Step notes on a 63-residue minibinder against an AIG2-like domain protein

The target was a gamma-glutamylcyclotransferase AIG2-like domain-containing protein from Candidatus Naiadarchaeales, and the sequence used may be only one domain of it. Nothing here was measured: the structures were predicted by a model, and each mutation's effect was judged by comparing how that model scored the interfaces. Whether any of these designs really binds is unknown.

Target sequence: MPKETVYYFSYGTDRTISVLERRIMGPLGKSSLKASICAPFLFWKALGFKTLIPYGILPQGEKIKVNGVLYELTQSQFGRIVADHDKRYPNRWETRAFKVTIEEKHELGENEVTAQAFVLKNDAAVGVTTRELGQSGFVTTRPAL

Starting minibinder: QKENLNEELKLLIRFAKADKLKGLEPYTRFEGKDISVVRLSDNTFRVTVDGVPRIVRDESDLQ

Structure prediction before any mutation:
């Protein structure tokens, strides 16, 4: 059966629902869920600070637990998220499927779903800017090790 | 496995070269090790592996 629904795992600024809704250009209409994935991850560390700032999933490397938010989107809404990322970060991000663990109680269903998340392209290390870090809106979090 | 670690460090160096933000240090875990890189100057980087730093002048210094 073709899916009208796409699960989207967010670890960036669109973990905040108002940011997500701006990017999908409309209300979500559903509750979001706290969730996590296991994936290789790039962080920033400010000089002199011990807090790690999440940046994004690397295409390869040692997997660690990364906390975020799971959204259930239509394919049209997911297309808008992808288009927004491509507009703001040309040639930087791609999407991949991940097994996502739901980290809060919910009525029924599986504790794990397959969801799309953004992954940094192999050769996308160039061109990172102050604006991208600010617009990514990564909340300073400790890695879930 | 040293070659795999060096390739991961080269990725962090490329990130550090592209980073326009002074004071930021890309970091990840790789094969059970904490690795990070900070750009000290245009061609000089401090590479840290499990807290042990060394100075690298170019990613070719990693092999």

The site on the target was centred on a strand running from Phe41 to Lys45, with Tyr55, Ile64 and Leu120 on neighbouring strands. Loops around it supplied more hydrophobic surface, including Leu58, Ala125 and Leu133, and a polar patch at Gln60 and Glu62. The starting binder met this site with a helix and a strand. From the helix, Phe15 sat among Leu42, Trp44, Tyr55, Leu120 and Val128. Along the strand, binder residues Glu25 and Tyr27 paired backbone to backbone with target residues Lys45 and Phe43. Each step below changed one or more binder residues, and the parent was always the best design so far.

The first step made R14E/R29H/F30N. In the parent, Arg14 on the helix had no lasting contact with the target, while on the strand Arg29 lay against Ile64 and Phe30 against Gly61. The modelled interaction became far weaker, and the parent stayed. The model could no longer place the binder with confidence, so there were no new contacts to read. Swapping an aromatic ring for a small polar group at 30 may have contributed, but the three mutations cannot be separated.

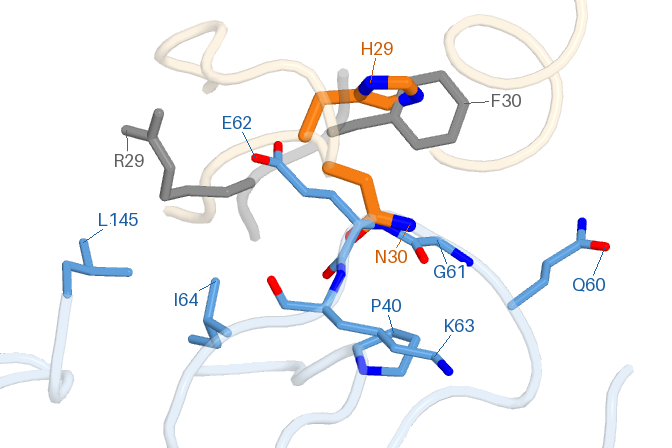
Close-up of R29H/F30N laid onto the parent's pose, with the old side chains gray, the new ones orange and the target's residues, including Gln60, Gly61, Glu62 and Ile64, in blue. The close-ups each come from a single predicted structure, whose polar contacts are dashed; some don't hold up in repeat predictions, and the text doesn't count them.

Next came F15K/L21Q/R29L. Phe15 was the helix residue buried among Leu42, Trp44, Tyr55, Leu120 and Val128; Leu21, in the loop after the helix, touched Leu133; Arg29 touched Ile64. Predicted binding collapsed by a large margin, and the parent was kept. Again no trustworthy placement emerged. A charged lysine is poorly suited to hydrophobic neighbours like those of Phe15, which is a plausible but unisolated cause.

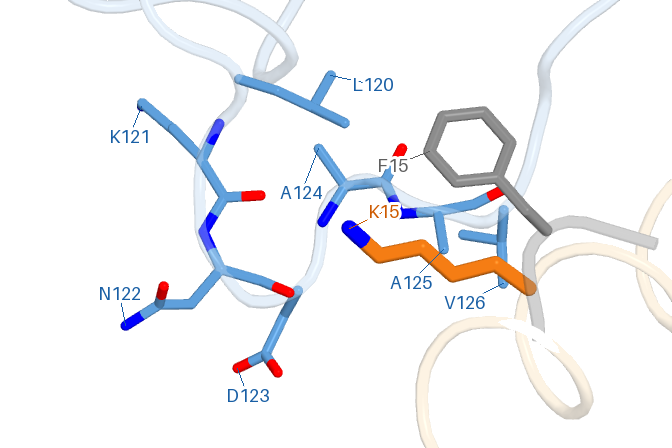
Close-up of F15K laid onto the parent's pose, with target residues Leu120 to Val126.

The following step tested F15Q alone, against the same hydrophobic group on the target. This single mutation also made the modelled interaction much weaker, so it was not carried forward. The binder's position was again left unresolved. Glutamine is polar and has no ring, so it probably could not replace the hydrophobic contact that phenylalanine gave.

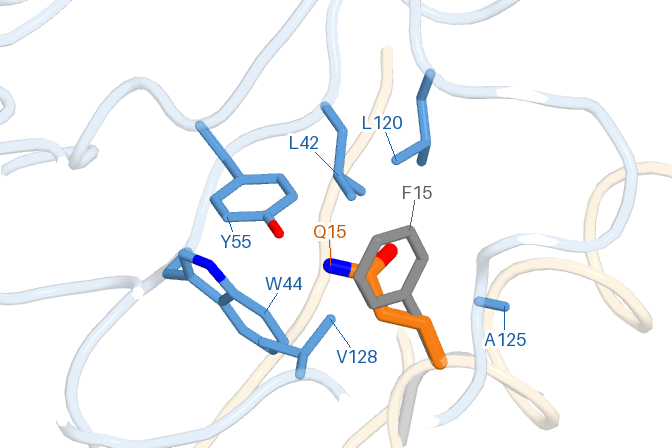
Close-up of F15Q laid onto the parent's pose, with target residues Leu42, Trp44, Tyr55, Leu120, Ala125 and Val128.

L24T then changed a loop residue just before the binder's strand, where Leu24 had rested on Trp44 and Ala46. The modelled interaction got stronger, and L24T went into the parent. Thr24 itself made only light contact with Trp44 and Lys45. The gains lay elsewhere: Glu8 of the binder formed a hydrogen bond to Gln60, and Arg29 paired with Glu62 through the backbone and lay against it. Those new polar contacts are the likelier source of the improvement.

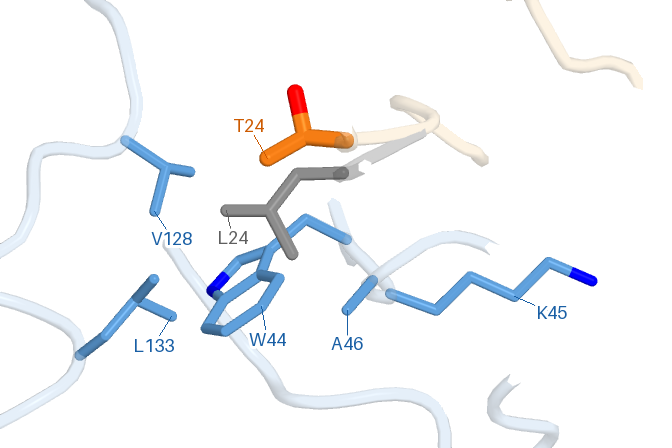
Close-up of L24T, with target residues Trp44, Lys45, Ala46, Val128 and Leu133.

Y27K was the next mutation. Tyr27, in the middle of the binder's strand, paired with Phe43 through the backbone and set its ring against Phe43 and Leu52. The predicted interaction dropped sharply, and the parent was unchanged. The model gave no dependable pose for the variant. Replacing an aromatic ring with a charged chain beside two hydrophobic residues probably explains much of this.

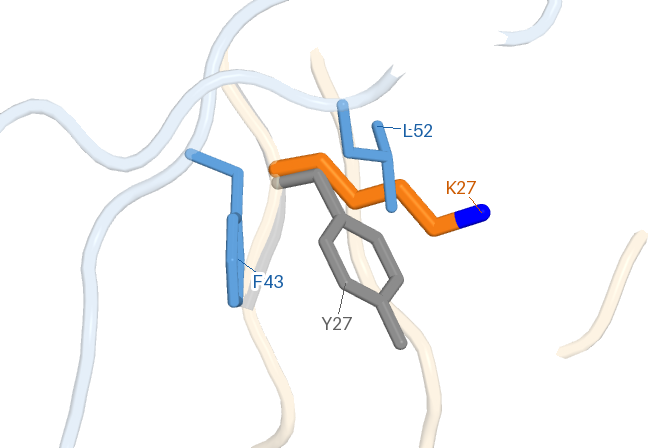
Close-up of Y27K laid by target residues Phe43 and Leu52.

E3M/E8M/L11F changed three residues at the binder's N-terminal end. Glu3 had no lasting contact, Glu8 held its hydrogen bond to Gln60, and Leu11 only brushed Leu58, Gln60 and Asn122. Together they made the modelled interaction stronger, and all three joined the parent. Met3 now hydrogen-bonded to Gln60 through its own backbone and lay against Gln60 and Asn122; Met8 covered Leu58, and Phe11 covered Leu58 and Asn122. Gln1 gained a backbone hydrogen bond to Gln60 as well. More hydrophobic surface near Leu58 is a reasonable explanation, though the credit cannot be divided.

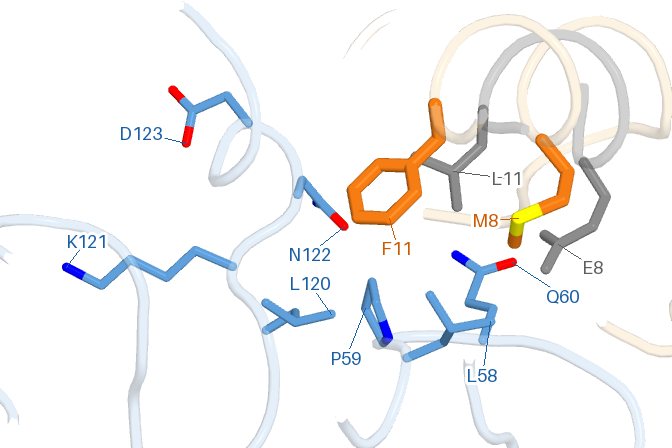
Close-up of E8M/L11F, with target residues Leu58, Gln60, Leu120 and Asn122 among those drawn.

D19E lengthened an acidic side chain in the loop after the helix, where Asp19 had touched Trp44. The predicted interaction hardly moved, and the parent stayed as it was. Glu19 left Trp44 and made slight contact with Tyr55, Thr140, Thr141 and Arg142. The charge was the same and both sets of contacts were modest, which fits the small effect.

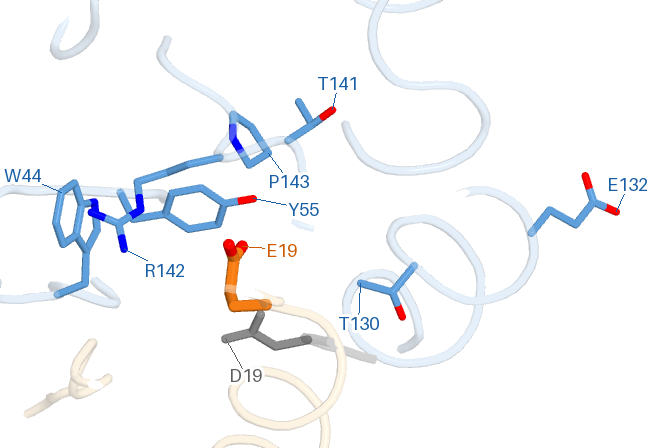
Close-up of D19E, with target residues Trp44, Tyr55, Thr141 and Arg142 among those drawn.

F15Y returned to the helix. In this parent, Phe15 sat against Leu42, Tyr55, Leu120 and Ala125. The modelled interaction was about as strong as before, so the mutation was not adopted. The pose shifted somewhat, and Tyr15 lay against Leu42, Trp44, Tyr55, Leu120 and Val126. Tyrosine keeps the aromatic ring, which probably let it hold most of the same hydrophobic surface.

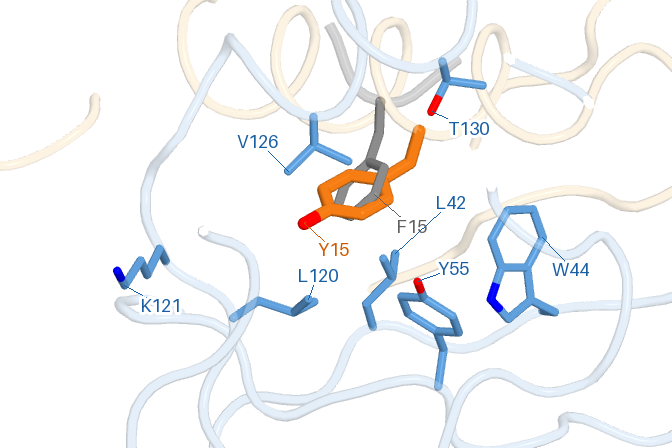
Close-up of F15Y, with target residues Leu42, Trp44, Tyr55, Leu120 and Val126 among those drawn.

M3S/D19Y/E31K touched three separate loops. Met3 had its backbone hydrogen bond to Gln60 and its contact with Gln60 and Asn122, Asp19 touched Trp44, and Glu31 only grazed Glu62. The prediction came out level with the parent, which was retained. Ser3 lost its contacts and Gln1 its hydrogen bond, while Tyr19 spread over Trp44, Leu133 and Leu145; Lys31 still only grazed Glu62, and the pose shifted. The tyrosine's added contact may have offset the losses near Gln60, but the combination cannot show this.

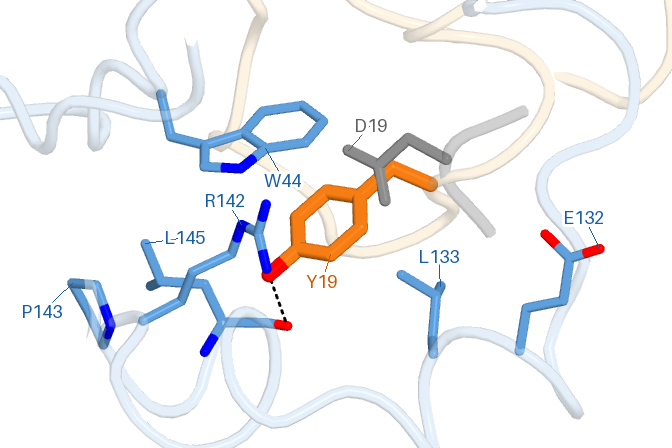
Close-up of D19Y, with target residues Trp44, Leu133 and Leu145 among those drawn.

R14A trimmed a helix residue whose side chain lay against Ala125. The predicted strength was essentially unchanged, and Arg14 remained in the parent. Ala14 still met Ala125. The arginine's charge had no partner on the target, so losing it probably cost little.

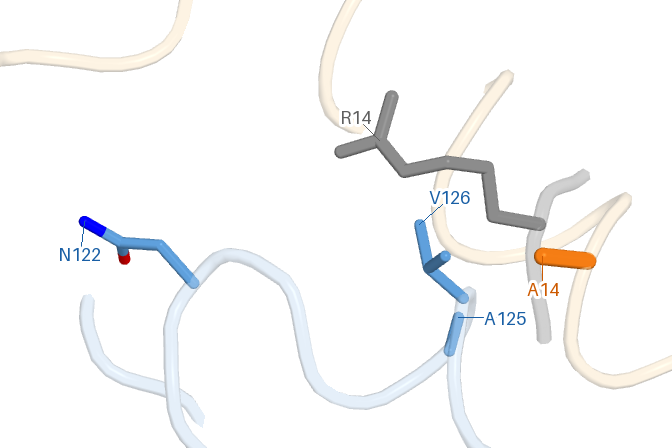
Close-up of R14A, with target residues Asn122, Ala125 and Val126.

L21N/R29F/F30T came next. Leu21 no longer had a lasting contact in this parent. Arg29 paired with Glu62 through the backbone, formed a salt bridge with it and also lay against Ile64, while Phe30 covered Gly61. The modelled interaction weakened greatly, and the parent stood. No reliable pose was produced. Phenylalanine cannot form the salt bridge to Glu62, which may be part of the cause, though three mutations were made at once.

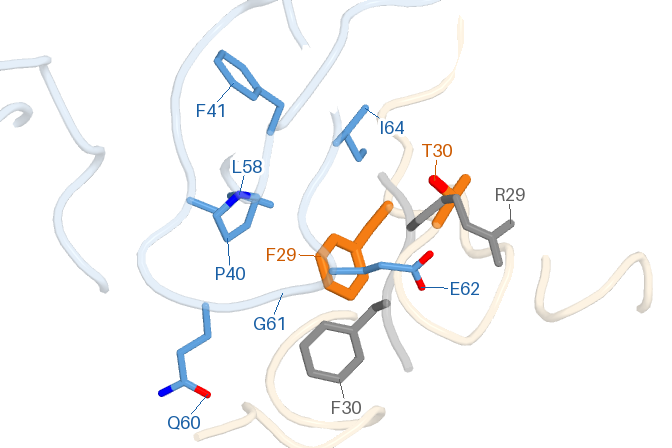
Close-up of R29F/F30T laid onto the parent's pose, with target residues Leu58, Gln60, Gly61, Glu62 and Ile64 among those drawn.

R29M tested the same strand position by itself, with the same contacts to Glu62 and Ile64 at stake. On its own it made the predicted interaction far weaker, and it was dropped. The model again failed to settle the complex. Methionine is long and flexible but uncharged, so the missing positive charge opposite Glu62 is the likely reason.

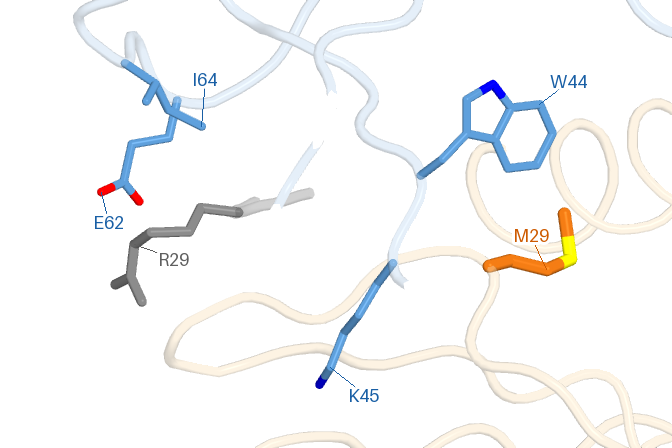
Close-up of R29M laid onto the parent's pose, with target residues Trp44, Lys45, Glu62 and Ile64.

M3H/R14D/Y27L combined a loop, a helix and a strand mutation. Met3 was bonded to Gln60 through its backbone, Arg14 lay against Ala125, and Tyr27 paired with Phe43 and covered Phe43 and Leu52. The modelled interaction got weaker, and the parent was kept. Leu27 preserved the backbone pairing and even reached Trp44, whereas His3 and Asp14 kept only faint contact with Gln60 and Ala125. The contacts at 27 do not explain the loss, and its source remains open.

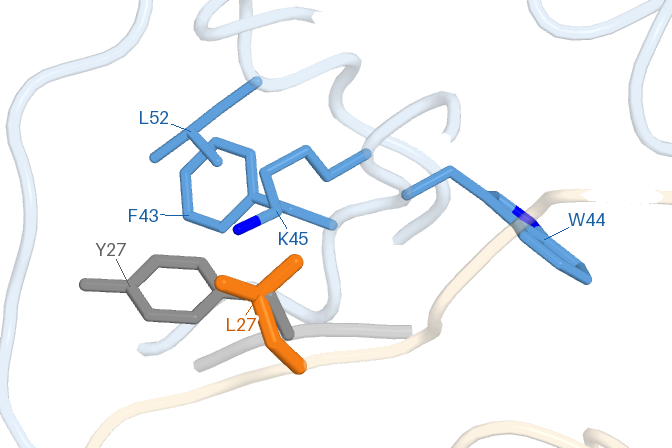
Close-up of Y27L, with target residues Phe43, Trp44, Lys45 and Leu52.

F11H/F15W/T28L altered two helix residues and one strand residue. Phe11 covered Leu58 and Asn122, Phe15 sat against Leu42, Tyr55, Leu120 and Ala125, and the side chain of Thr28 hydrogen-bonded to the backbone of Phe41 while touching Leu58. Predicted binding fell by a large margin, and none of the three was carried forward. The pose shifted: His11 moved to Ala125, Trp15 kept only Leu42, and Leu28 made slight contact with Phe41, Leu42 and Leu58. Contacts from Met8, the backbone of Arg29 and Phe30 were lost too. Tryptophan's greater size may have disturbed the fit, but the mutations were not separated.

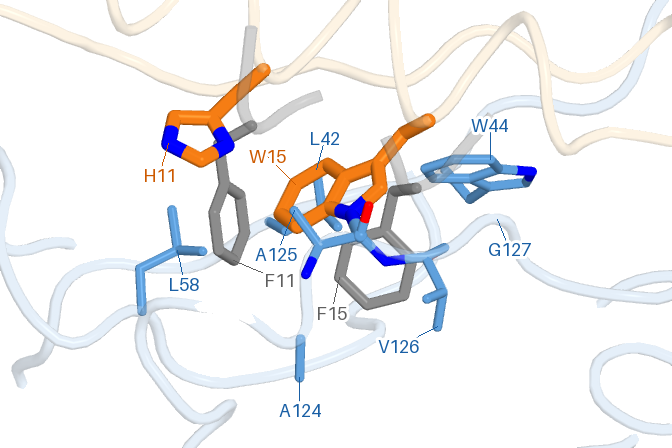
Close-up of F11H/F15W, with target residues Leu42, Trp44, Leu58 and Ala125 among those drawn.

M8I/T24P/T28A followed. Met8 covered Leu58, Thr24 now rested on Trp44, and Thr28 held its side-chain hydrogen bond to Phe41. The modelled interaction weakened, and the parent stayed. Pro24 still rested on Trp44, but Ile8 merely grazed Gln60 and Ala28 had only slight contact with Phe41 and Leu58. Lys2 and Met3 picked up Gln60 and Pro59 without making up the difference. Alanine has no hydroxyl to keep the bond to Phe41, a likely but unproven contributor.

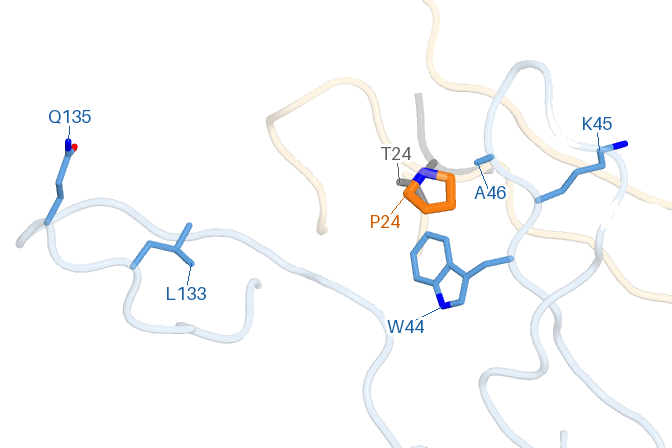
Close-up of T24P, with target residues Trp44, Lys45, Ala46, Leu133 and Gln135.

T28F examined position 28 alone, putting a large ring where threonine bonded to the backbone of Phe41 and touched Leu58. It, too, gave a weaker predicted interaction and was set aside. Phe28 covered Pro40, Phe41, Leu42, Leu58 and Gly61, yet the pose shifted and Met3 lost its contact with Gln60. The extra hydrophobic contact apparently did not repay the lost hydroxyl.

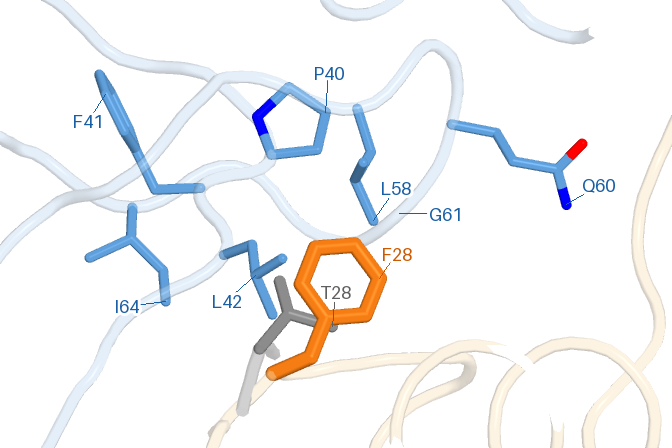
Close-up of T28F, with target residues Pro40, Phe41, Leu42, Leu58 and Gly61 among those drawn.

P26L changed a strand residue between Glu25 and Tyr27, where Pro26 made light contact with Leu42, Phe43 and Trp44. The modelled interaction got stronger, and P26L entered the parent. Leu26 made the same light contacts, so its own neighbours do not explain the gain. Leu12, on the helix, now lay against Leu42, and that added hydrophobic contact may have helped.

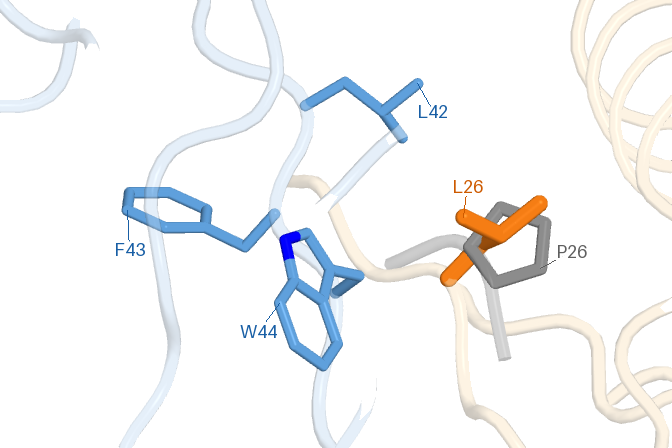
Close-up of P26L, with target residues Leu42, Phe43 and Trp44.

K22D reversed the charge of a loop residue that had no lasting contact with the target. The prediction was practically unchanged, and Lys22 stayed. Asp22 found no lasting contact either, which fits a position that matters little to the interface.

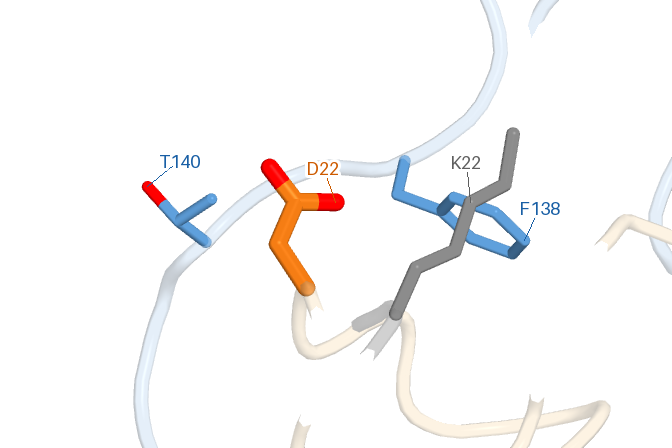
Close-up of K22D, with the parent binder laid onto the new pose and target residues Phe138 and Thr140.

F11P/L21I/Y27W again combined three sites. Phe11 covered Leu58 and Asn122, Leu21 had no lasting contact, and Tyr27 paired with Phe43 and covered Phe43 and Leu52. The predicted interaction became weaker, and the parent was retained. Trp27 kept those contacts and added Ile64, Leu26 reached Trp44, and Ile21 grazed Thr130. Pro11, however, had only faint contact with Ala125, and the backbone hydrogen bonds from Gln1 and Met3 to Gln60 were gone. Proline tends to disrupt helices, so F11P is a plausible cause, though not an isolated one.

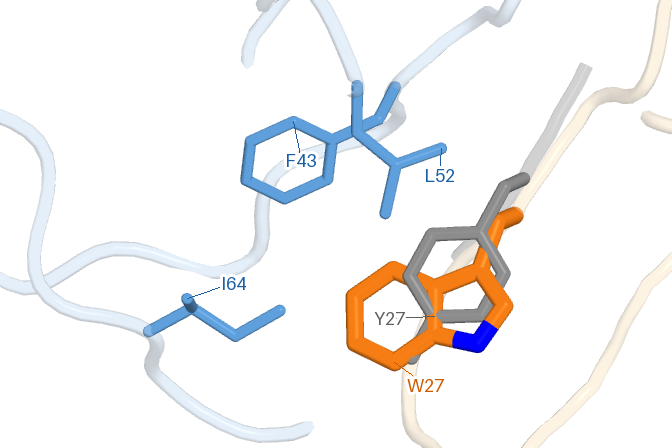
Close-up of Y27W, with target residues Phe43, Leu52 and Ile64.

The best design was therefore the parent carrying E3M/E8M/L11F/L24T/P26L, with a modelled interaction far stronger than that of the starting binder.

Final minibinder: QKMNLNEMLKFLIRFAKADKLKGTELYTRFEGKDISVVRLSDNTFRVTVDGVPRIVRDESDLQ

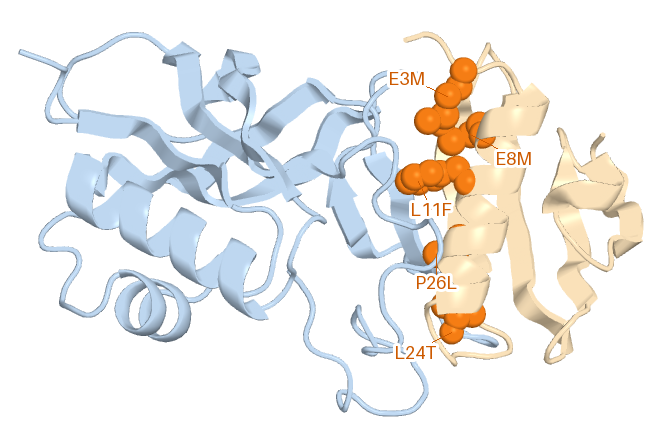
The whole final complex, with the target pale blue, the binder pale orange and the side chains that differ from the start shown as orange spheres.

Taken together, the predictions favor a binder that sets an aromatic residue at 15 against Leu42, Tyr55 and Leu120. Phenylalanine and tyrosine served about equally there, glutamine alone was very costly, and lysine and tryptophan appeared only in losing combinations. At 29 they favor arginine, whose charge answers Glu62: methionine alone failed badly, and histidine, leucine and phenylalanine failed in company. At 28 they favor threonine, small and able to hydrogen-bond to the backbone of Phe41; phenylalanine alone was worse despite wider contact. At 27 tyrosine suits Phe43 and Leu52, and lysine is to be avoided, while leucine and tryptophan remain unsettled because they were tested only alongside other changes.

Near Leu58 and Gln60, the set Met3, Met8 and Phe11 was favored as a group, without showing which member matters most. Threonine at 24 and leucine at 26 were each favored over the original residue, though their own contacts do not show why. Positions 19 and 22 tolerated the changes tried, and 14 tolerated alanine; acids at 14 were seen only in weaker combinations. The main things to avoid are polar or charged replacements for the aromatic residues at 15 and 27, loss of the positive charge at 29, and extra bulk at 28 bought at the price of its hydrogen bond.